Weighing antibody variants against proteasome subunit beta 1

The target is proteasome subunit beta 1 from the TACK group of archaea: MTTTVGIAVKDGVVLATDKRVTAGYYIAHKRGEKIWKIDDHVAATMSGGVADLQSVLSFLTLRAHEYKIEYKRPIPISALVNYMSLILFYSRPYIYIVHSIIGGVDEEEGAVLYMVDWLGTVTKEKYIATGSGSPYAKGALEVGYREDMTLEDAVDLAIKAVKAAIRNDPGSGEGIDVVVITRKEGFKRVFTTQQKLVLPSL

The starting binder is an antibody Fv: VH: QITLKESGPTLVKPTQTLTLTCTFSGFSLSEGIMTVSWIRQPPGKALEWLALINSDDKKSNNPSLKSRLTVTKDTSKNQVVLTMTNMDPVDTATYYCARLEPPHYIYYWGQGTLVTVSS VL: DIQMTQSPSSLSTSVGDRVTITCRASQGIYDDLAWYQQKPGKAPKLLIYEASFLQSGVASRFSGSGSGTDFTFTISSLQPEDVATYFCQQIGSPPTTFGQGTKLEIK

The two are predicted to dock like this:
């Protein structure tokens, strides 16, 4: 259960997610983190099965590192997305339960967002919402998106979209995690709710 | 490591213009996504938001103070400046500059500077 | 403008007691509310954001709850260093507005 959002503007991309962890959901480096840094210029959101996401995203991270060593430049985002699509397609009959926004900045395309679903379907969009809260987040994005938005405008809209989902989707909550990726500064975490793992008094 | 410091006069006569400067340390105004806000607290009263300027140079003033407020940013000096015209004794307050970060709570405050308006 | 009404205006209690302060918004603001601590002669310090999340470095005896119009700030066991004025802030509707504050003292 998750809400993830991506927005692409001229100067970069914004990725934002909720931080609710459901039973059995576990992320290798921090509980509640749903944004995976692949390299300084590209990151992915995580929606779906934890083991499947960790497996696929770990492979993409390895390939991005190998590409940079071999070619002395960051991997093109389209190449990374194609690797993900191929992993998902060729693992049949095993089906990865994944739905990811791949977002970043590269020299060929500038600021871009791709959505990759469990079938390996790839779409390129200016704004994307995934997960159980996506209907609510997408409503906010449709109302607020403008082609001339600044990165700061996009951060504000992404937060609004995730908040809309948290307020309406029982599967989303526990705070907000926000990352920007720009050519100048690369991957930078703008805000993340500090979580304390205290048992609720249910 | 992030600090903000207000500077300017502590005594102003009625009708004069107040100019306060907020100087930042530990980050550059040219970096990141943030908002600088001015807030005042009259003695024994609630805090009142005055004005803000964000990283895109978009500005907003508290409408209750009409057009008395101007906020500007000097990135090269790492400073934000508040100008408030036609000061009155009711404007006596401690003036704070503050840094807001998404989702727009005040994470960093200056120490404040008391400005007294009297003849 | 959204009016923030804070109660009580002052409170005197003993070390170890549970302290409860309330804040009411004149309109619904969801959970877009923060709580601040201000010690005499000092700048305010953010304690709670989004009505209920504890800011980094803030002691776990502080907590917040509520949504919509009614919000509660609690100190589970009052400590001597907690003598301060506490106030809320709404960010749900511009302009942002603050409660009048609650002055907390120890008997």
């Amino acid at each position: 259960m998750t809400t993830t959002v991506g927005i692409a503007v001229k100067d970069g991309v914004v990725l934002a997610t909720d931080k609710r962890v459901t039973a059995g959901y576990y992320i290798a480096h921090k509980r509640g983190e749903k944004i995976w840094k692949i390299d300084d210029h590209v990151a992915a959101t995580m929606s779906g099965g934890v083991a499947d996401l960790q497996s696929v995203l770990s492979f993409l991270t390895l390939r991005a590192h190998e590409y940079k060593i071999e070619y002395k430049r960051p991997i093109p985002i389209s190449a990374l997305v194609n690797y993900m699509s191929l992993i998902l397609f060729y693992s049949r009959p095993y089906i990865y339960i994944v739905h990811s926004i791949i977002g970043g900045v590269d020299e060929e395309e500038g600021a871009v967002l791709y959505m990759v679903d469990w079938l390996g379907t790839v779409t390129k969009e200016k704004y994307i919402a995934t997960g159980s809260g996506s209907p609510y987040a997408k409503g906010a994005l449709e109302v607020g998106y403008r082609e001339d938005m600044t990165l700061e405008d996009a951060v504000d809209l992404a937060i609004k979209a995730v908040k809309a989902a948290i307020r309406n989707d029982p599967g989303s909550g526990e705070g907000i995690d926000v990352v920007v990726i720009t050519r100048k500064e690369g991957f930078k975490r703008v805000f993340t709710t500090q979580q304390k793992l205290v048992l609720p008094s249910l | 490591q992030i600090t903000l410091k207000e500077s300017g006069p502590t005594l102003v006569k009625p009708t004069q213009t107040l100019t306060l400067t907020c100087t930042f340390s530990g980050f550059s105004l040219s970096e990141g996504i943030m908002t600088v806000s001015w807030i005042r607290q009259p003695p024994g009263k609630a805090l009142e938001w005055l004005a803000l300027i964000n990283s895109d140079d978009k500005k907003s003033n508290n409408p209750s103070l009409k057009s008395r407020l101007t906020v500007t940013k000097d990135t090269s000096k790492n400073q934000v400046v508040l100008t408030m015209t036609n000061m009155d004794p009711v404007d006596t307050a401690t003036y704070y500059c503050a840094r807001l970060e998404p989702p727009h709570y005040i994470y960093y405050w200056g120490q404040g500077t008391l400005v007294t308006v009297s003849s | 403008d959204i009016q923030m009404t804070q109660s009580p205006s002052s409170l005197s209690t003993s070390v170890g007691d549970r302290v409860t302060i309330t804040c009411r918004a004149s309109q619904g603001i969801y959970d877009d509310l923060a709580w601040y601590q201000q010690k005499p002669g000092k700048a305010p310090k953010l304690l709670i954001y989004e009505a209920s999340f504890l800011q980094s470095g803030v002691a776990s005896r502080f907590s917040g709850s509520g949504s919509g119009t009614d919000f509660t700030f609690t100190i589970s066991s009052l400590q001597p260093e907690d003598v301060a004025t506490y106030f809320c802030q709404q960010i749900g509707s511009p302009p942002t507005t603050f409660g009048q504050g609650t002055k907390l003292e120890i008997k």

Binder residues are marked HC (heavy chain) or LC (light chain), and unmarked residues are the target's. Numbering is sequential along each chain.

The site has an acidic patch (E152, D153, D156) facing the HC loops, a hydrophobic surface (L151, V155, I159, V190, F191) under CDR-H1 and CDR-H3, and a basic patch (K163, R167) facing the LC. Each candidate is built on, and compared with, the best design so far, called the reference. Every structure and binding effect here is computed rather than measured.

Candidate 1 swaps F to R at LC position 53, in CDR-L2, where the ring rests against E174 and T193. How would you characterise the impact on the bound state?

Result: The modelled bound state is greatly destabilised, and the starting design remains the reference. No reliable placement emerges, but a flexible, charged chain may be a poor substitute for the flat ring, even beside acidic E174.

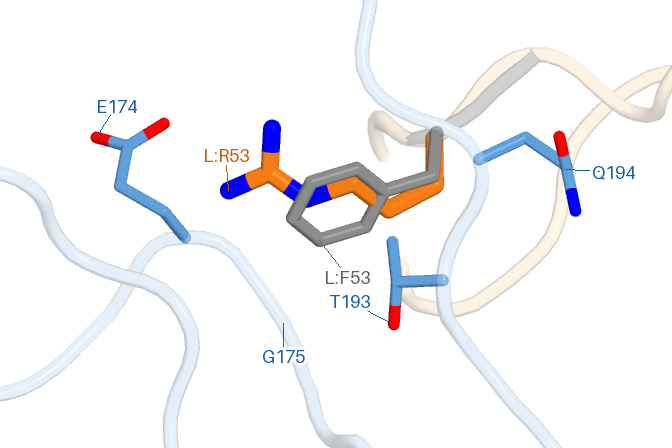
F to R at LC position 53 near E174 and T193, with the old side chain gray, the new one orange and target residues blue. These views use one predicted model apiece and draw its polar contacts as dashes; some don't hold up in repeat predictions, and the text doesn't count them.

Candidate 2 swaps P to L at HC position 102, a CDR-H3 residue lying against V155 and V190. Does this give the target a stronger partner?

Result: No, a far weaker one is predicted, and the swap is dropped. The binding geometry becomes uncertain. Leucine is also hydrophobic, so proline's compactness or its restraint on the loop is probably what matters.

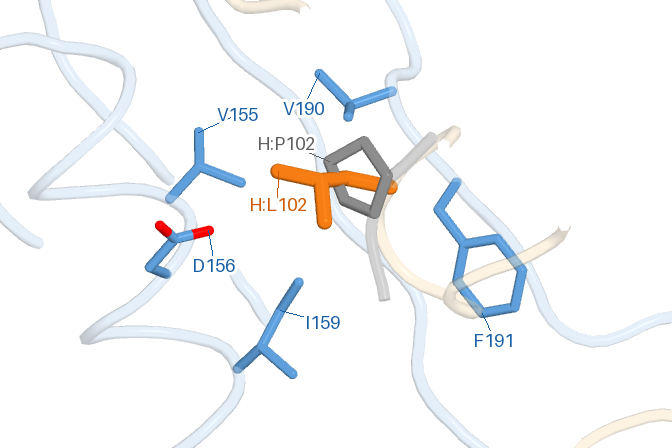
P to L at HC position 102, overlaid near V155, I159 and V190.

Candidate 3 swaps N to R at HC position 54, in CDR-H2, where asparagine touches and hydrogen-bonds to E152. Is this variant a stronger binder?

Result: Yes, it is predicted to be stronger and becomes the reference. HC R54 still leans on E152 and forms salt bridges with E152 and D153, while HC T35 gains a hydrogen bond to E152. A long, positive side chain likely suits these clustered carboxylates.

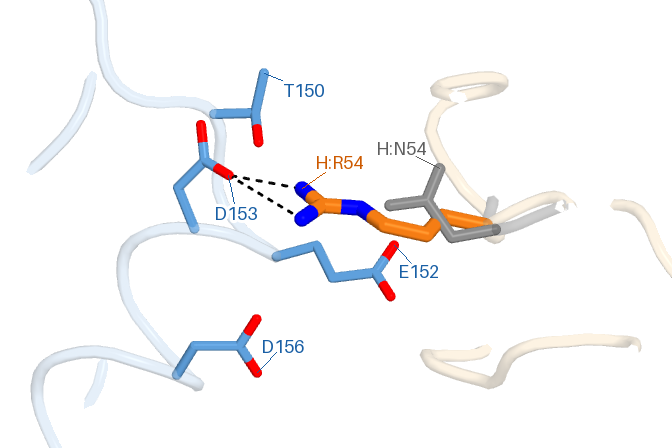
N to R at HC position 54, with E152, D153 and D156.

Candidate 4 swaps I to F at HC position 33, R to N at HC 54, K to F at HC 58 and F to R at LC 53. In the reference, HC I33 touches L151 and E152, HC R54 and HC K58 pair with the acidic patch, and LC F53 meets E174 and T193. Would you expect the binder's hold to loosen?

Result: Yes, the computed hold loosens greatly, and the reference stays. The binder lands elsewhere, with the new HC residues around Y83 and LC R53 lacking a lasting partner. No single swap can be blamed, although the LC swap is damaging alone.

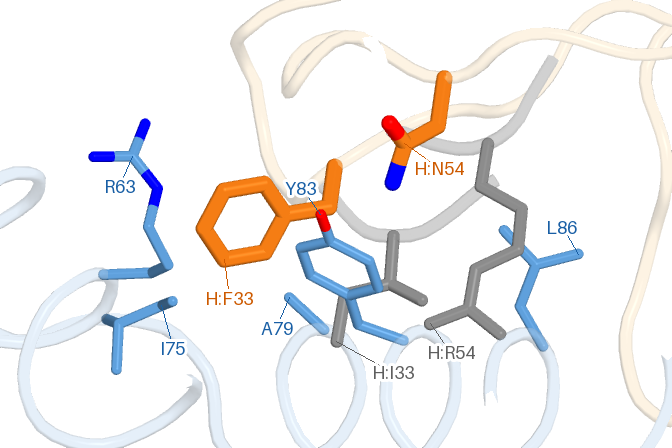
I to F at HC position 33 and R to N at HC 54, overlaid near R63, I75, Y83 and L86.

Candidate 5 swaps G to L at HC position 32, which grazes E185 from CDR-H1, and K to R at HC 58, which pairs with D153 near the like-charged R146. Does this compromise binding?

Result: No, predicted binding roughly matches the reference, and neither swap is kept. HC L32 reaches L151, T182 and E185, while HC R58 preserves both the attraction and the repulsion. HC P102 loses touch with V190, which may offset the added contact.

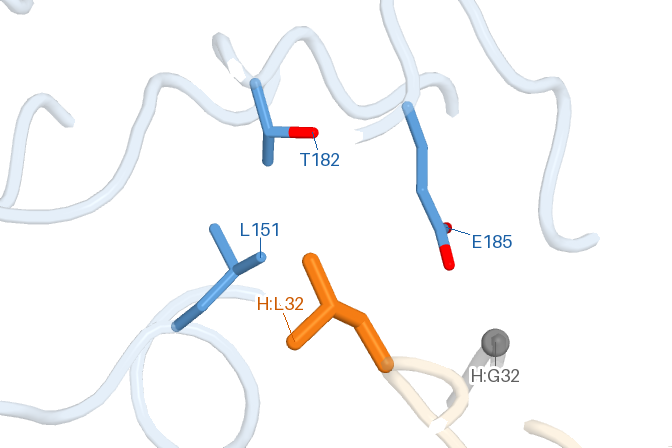
G to L at HC position 32, with L151, T182 and E185.

Candidate 6 swaps E to D at LC position 50, a CDR-L2 residue salt-bridged to K163. What happens to the bound state?

Result: The modelled bound state is essentially unaltered, so LC E50 stays. Aspartate makes the same salt bridge, suggesting that flexible K163 accommodates either length of acid.

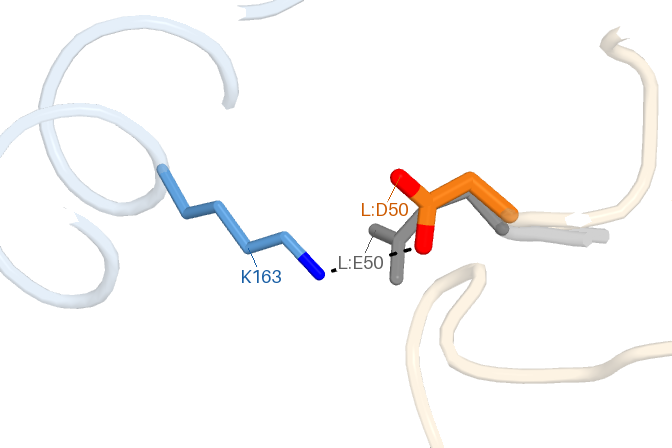
E to D at LC position 50, with K163.

Candidate 7 swaps H to I at HC position 104, in CDR-H3, where histidine hydrogen-bonds to D156. Does the target get a stronger partner?

Result: No, the prediction is a much weaker one, and the reference stands. Isoleucine finds no stable contact, the binder shifts, and HC T35 and HC S55 lose their hydrogen bonds to E152. Removing a partner of D156 without supplying another may unsettle the patch, or the branched side chain may fit the loop poorly.

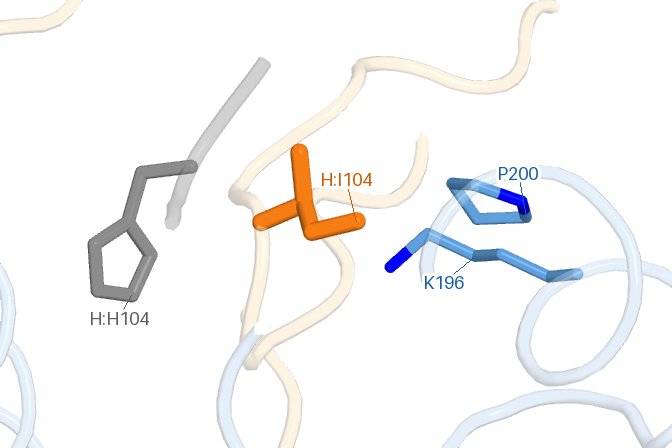
H to I at HC position 104, overlaid near K196 and P200.

Candidate 8 swaps R to Y at HC position 54, which bridges to E152 and D153, and Y to W at LC 30, which lies against R167 from CDR-L1. Is this a stronger binder?

Result: No, it is predicted to be far weaker and is set aside. It cannot be placed with any certainty. Losing the positive charge is a plausible cause, but the bulkier tryptophan could contribute.

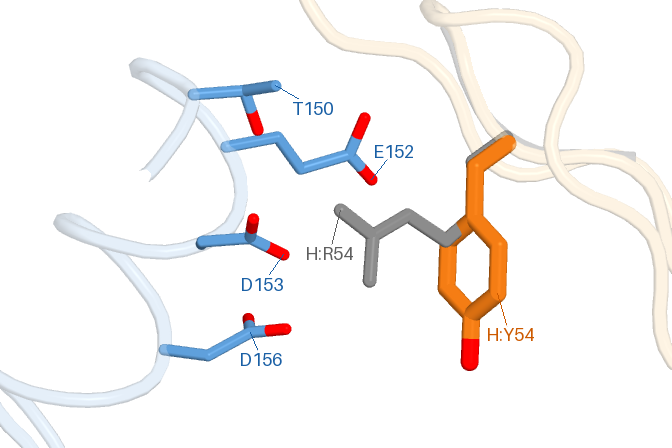
R to Y at HC position 54, overlaid near E152, D153 and D156.

Candidate 9 swaps M to H at HC position 34, which only brushes E152, and Y to Q at LC 30, the ring against R167. Would you expect the hold to loosen?

Result: No, the computed hold is about the same, and the reference is retained. HC H34 makes no persistent contact, while LC Q30 lies along R167 and hydrogen-bonds to it. An aromatic ring seems optional there.

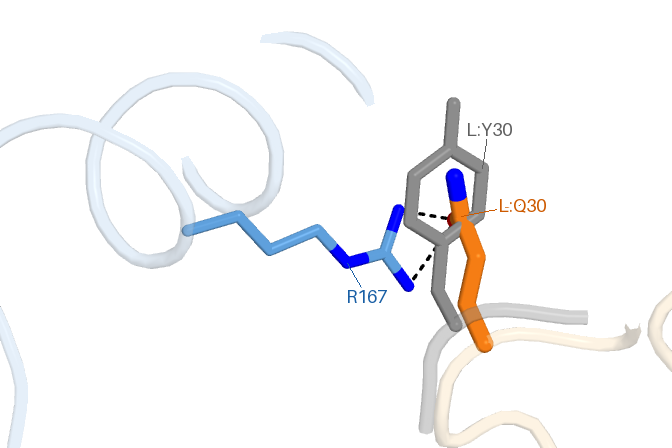
Y to Q at LC position 30, with R167.

Candidate 10 swaps I to R at HC position 33, D to N at HC 56, K to T at HC 58 and D to Y at LC 32. Beforehand, HC I33 touches L151 and E152, HC D56 hydrogen-bonds to T150 and E152, HC K58 pairs with D153, and LC D32 pairs with K163 and R167. Do these swaps compromise binding?

Result: Yes, predicted binding suffers severely, and none is kept. There is no trustworthy structure to inspect. Removing salt bridges on both chains while putting a charge beside L151 could account for the loss.

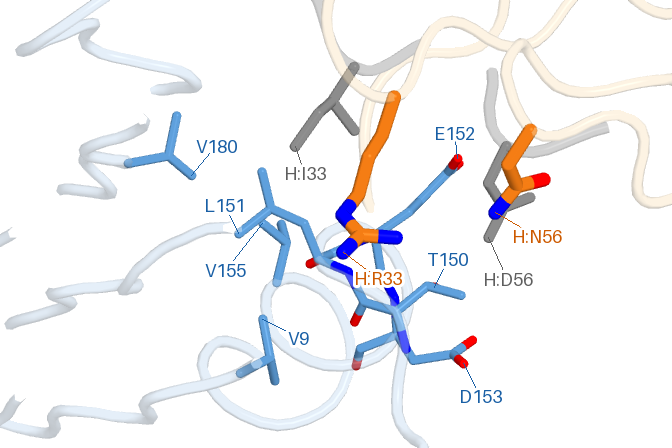
I to R at HC position 33 and D to N at HC 56, overlaid near T150, L151 and E152.

Candidate 11 swaps I to L at HC position 33, D to F at HC 56, P to K at HC 103 and F to T at LC 53. In that order, the old residues meet L151 and E152, T150 and E152, I159 and F191, and E174 and T193. How does the bound state respond?

Result: It is strongly destabilised in the prediction, so the reference holds. No dependable arrangement appears. Lysine facing a hydrophobic surface and the loss of the LC ring are both suspects, though their effects cannot be separated.

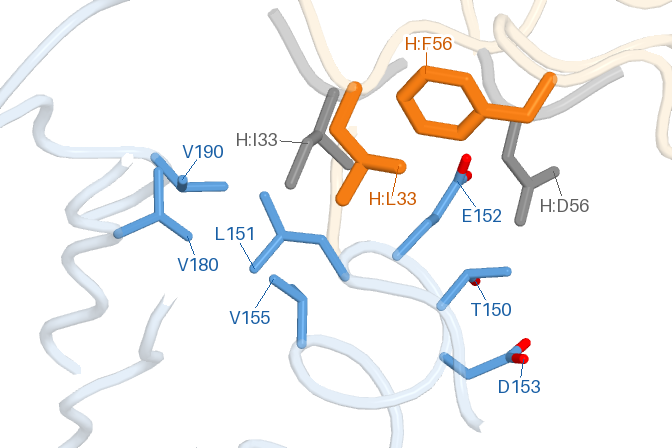
D to F at HC position 56 and I to L at HC 33, overlaid near T150, L151, E152 and V155.

Candidate 12 swaps R to N at HC position 54, the partner of E152 and D153, and K to R at HC 58, another partner of D153. Does this offer the target a stronger partner?

Result: No, a far weaker one is expected, and the swaps are discarded. How it would sit is unclear. Since HC R58 is tolerated in candidate 5, losing HC R54 is the likelier cause.

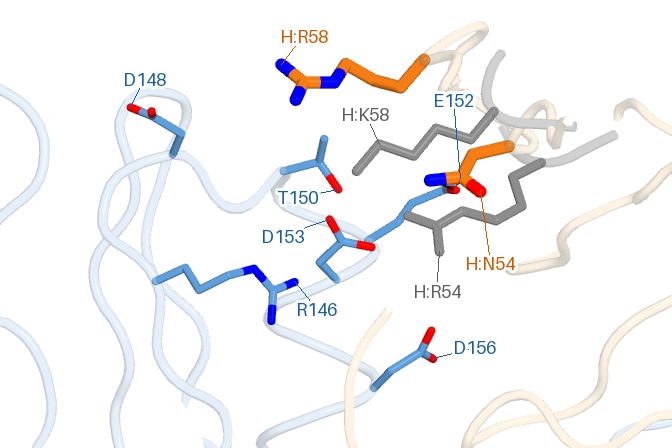
R to N at HC position 54 and K to R at HC 58, with R146, E152 and D153.

Candidate 13 swaps T to R at HC position 35, which hydrogen-bonds to E152 from CDR-H1, and H to M at HC 104, which hydrogen-bonds to D156. Is this variant a stronger binder?

Result: Yes, it is computed to be stronger, and both swaps enter the reference. HC R35 forms salt bridges with E152 and D156 and bonds to the E152 backbone. HC I33 gains V180 and V190, while HC R54 gives up its bridge to E152. HC M104 has no settled contact, so arginine may be taking over at D156, though neither swap is tested alone.

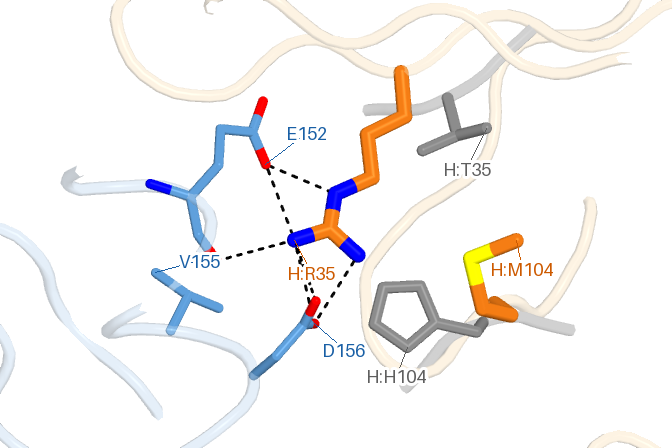
T to R at HC position 35 and H to M at HC 104, with E152, V155 and D156.

Candidate 14 swaps M to I at HC position 34, whose backbone now hydrogen-bonds to E152. Would you expect this to loosen the hold?

Result: No, the modelled hold is largely unchanged, and HC M34 stays. Isoleucine only skims E152, but HC R54 and HC D56 regain bonds to it, perhaps compensating.

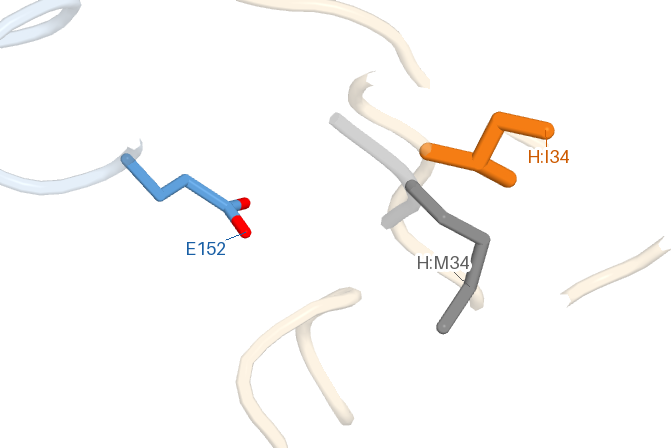
M to I at HC position 34, with E152.

Candidate 15 swaps S to D at HC position 30, R to H at HC 35, D to K at HC 56 and P to I at HC 102. The serine hydrogen-bonds to K184, the arginine bridges to E152 and D156, the aspartate bonds to T150, and the proline rests on V155 and V190. Is binding compromised?

Result: Yes, heavily in the prediction, and the reference is unchanged. No credible binding position is found. Losing the arginine's salt bridges and the proline's shape probably contributes, the latter echoing candidate 2.

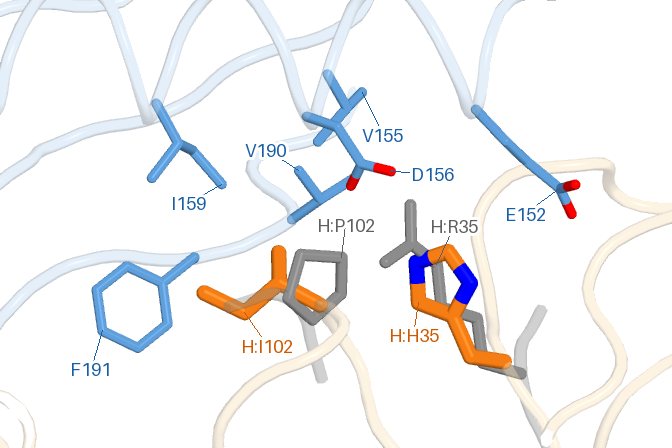
P to I at HC position 102 and R to H at HC 35, overlaid near E152, V155, D156 and V190.

Candidate 16 swaps V to A at HC position 36, a CDR-H1 residue without regular target contact. How would you characterise the effect on the bound state?

Result: Its computed stability is about the same, and the swap is not adopted. Alanine also stays clear of the target. HC M34 and HC R35 lose some contact with E152, at no evident cost.

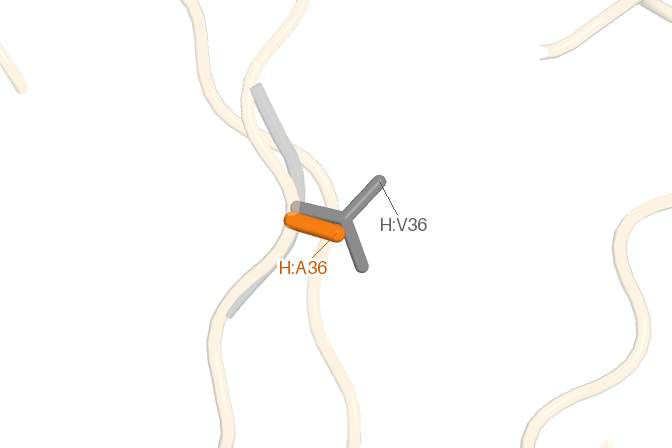
V to A at HC position 36, with no target residue near enough to draw.

Candidate 17 swaps G to S at HC position 32, V to A at HC 36, M to Y at HC 104 and P to R at LC 94, in CDR-L3. Only the glycine consistently engages the target, bonding to E185 through its backbone. Does the target gain a stronger partner?

Result: Yes, a stronger one is predicted, and all four swaps are kept. HC S32 adds a side-chain hydrogen bond to E185, HC Y104 touches and hydrogen-bonds to D156, and HC E31 gains a salt bridge with K188. HC A36 and LC R94 remain unengaged. The new hydroxyl groups plausibly help, but neither is tested in isolation.

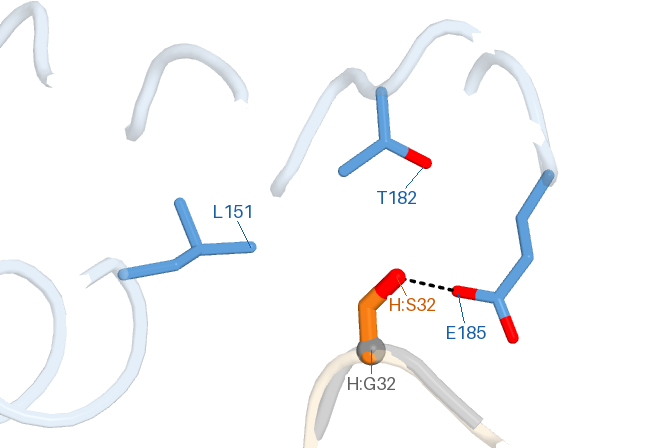
G to S at HC position 32, with L151, T182 and E185.

Candidate 17 is the best overall, with predicted binding far better than the start. It carries HC S32, HC R35, HC A36, HC R54, HC Y104 and LC R94: VH: QITLKESGPTLVKPTQTLTLTCTFSGFSLSESIMRASWIRQPPGKALEWLALIRSDDKKSNNPSLKSRLTVTKDTSKNQVVLTMTNMDPVDTATYYCARLEPPYYIYYWGQGTLVTVSS VL: DIQMTQSPSSLSTSVGDRVTITCRASQGIYDDLAWYQQKPGKAPKLLIYEASFLQSGVASRFSGSGSGTDFTFTISSLQPEDVATYFCQQIGSRPTTFGQGTKLEIK

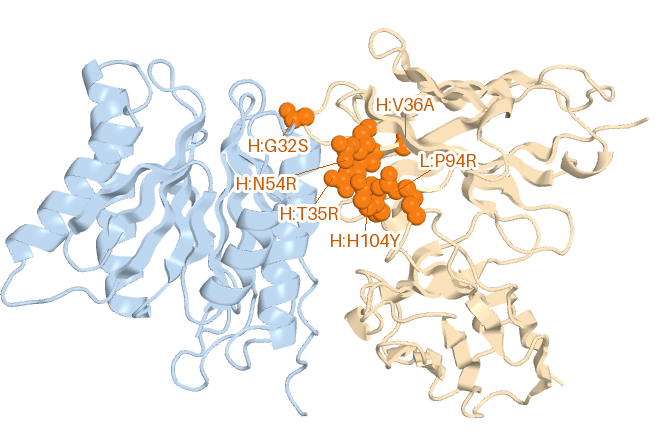
The whole final complex, with the target pale blue, the binder pale orange and side chains that differ from the start as orange spheres.

The predictions favor a binder that meets E152, D153 and D156 with positive charge and hydrogen bonds. Arginine at HC 54 has the clearest support, while arginine at HC 35 and tyrosine at HC 104 belong to improved combinations, as does serine at HC 32 beside E185. On the hydrophobic surface, they favor keeping HC I33 and the compact HC P102 and HC P103. On the LC side, the best design retains acids at positions 32 and 50 for the basic patch, and rings at 49 and 53 around T193.

There appears to be some latitude at HC 34, HC 36 and LC 30, and in the length of the acid at LC 50. The predictions argue against replacing HC P102 with a larger hydrophobic residue, trading LC F53 for arginine, giving up HC R54, or leaving D156 without a polar partner.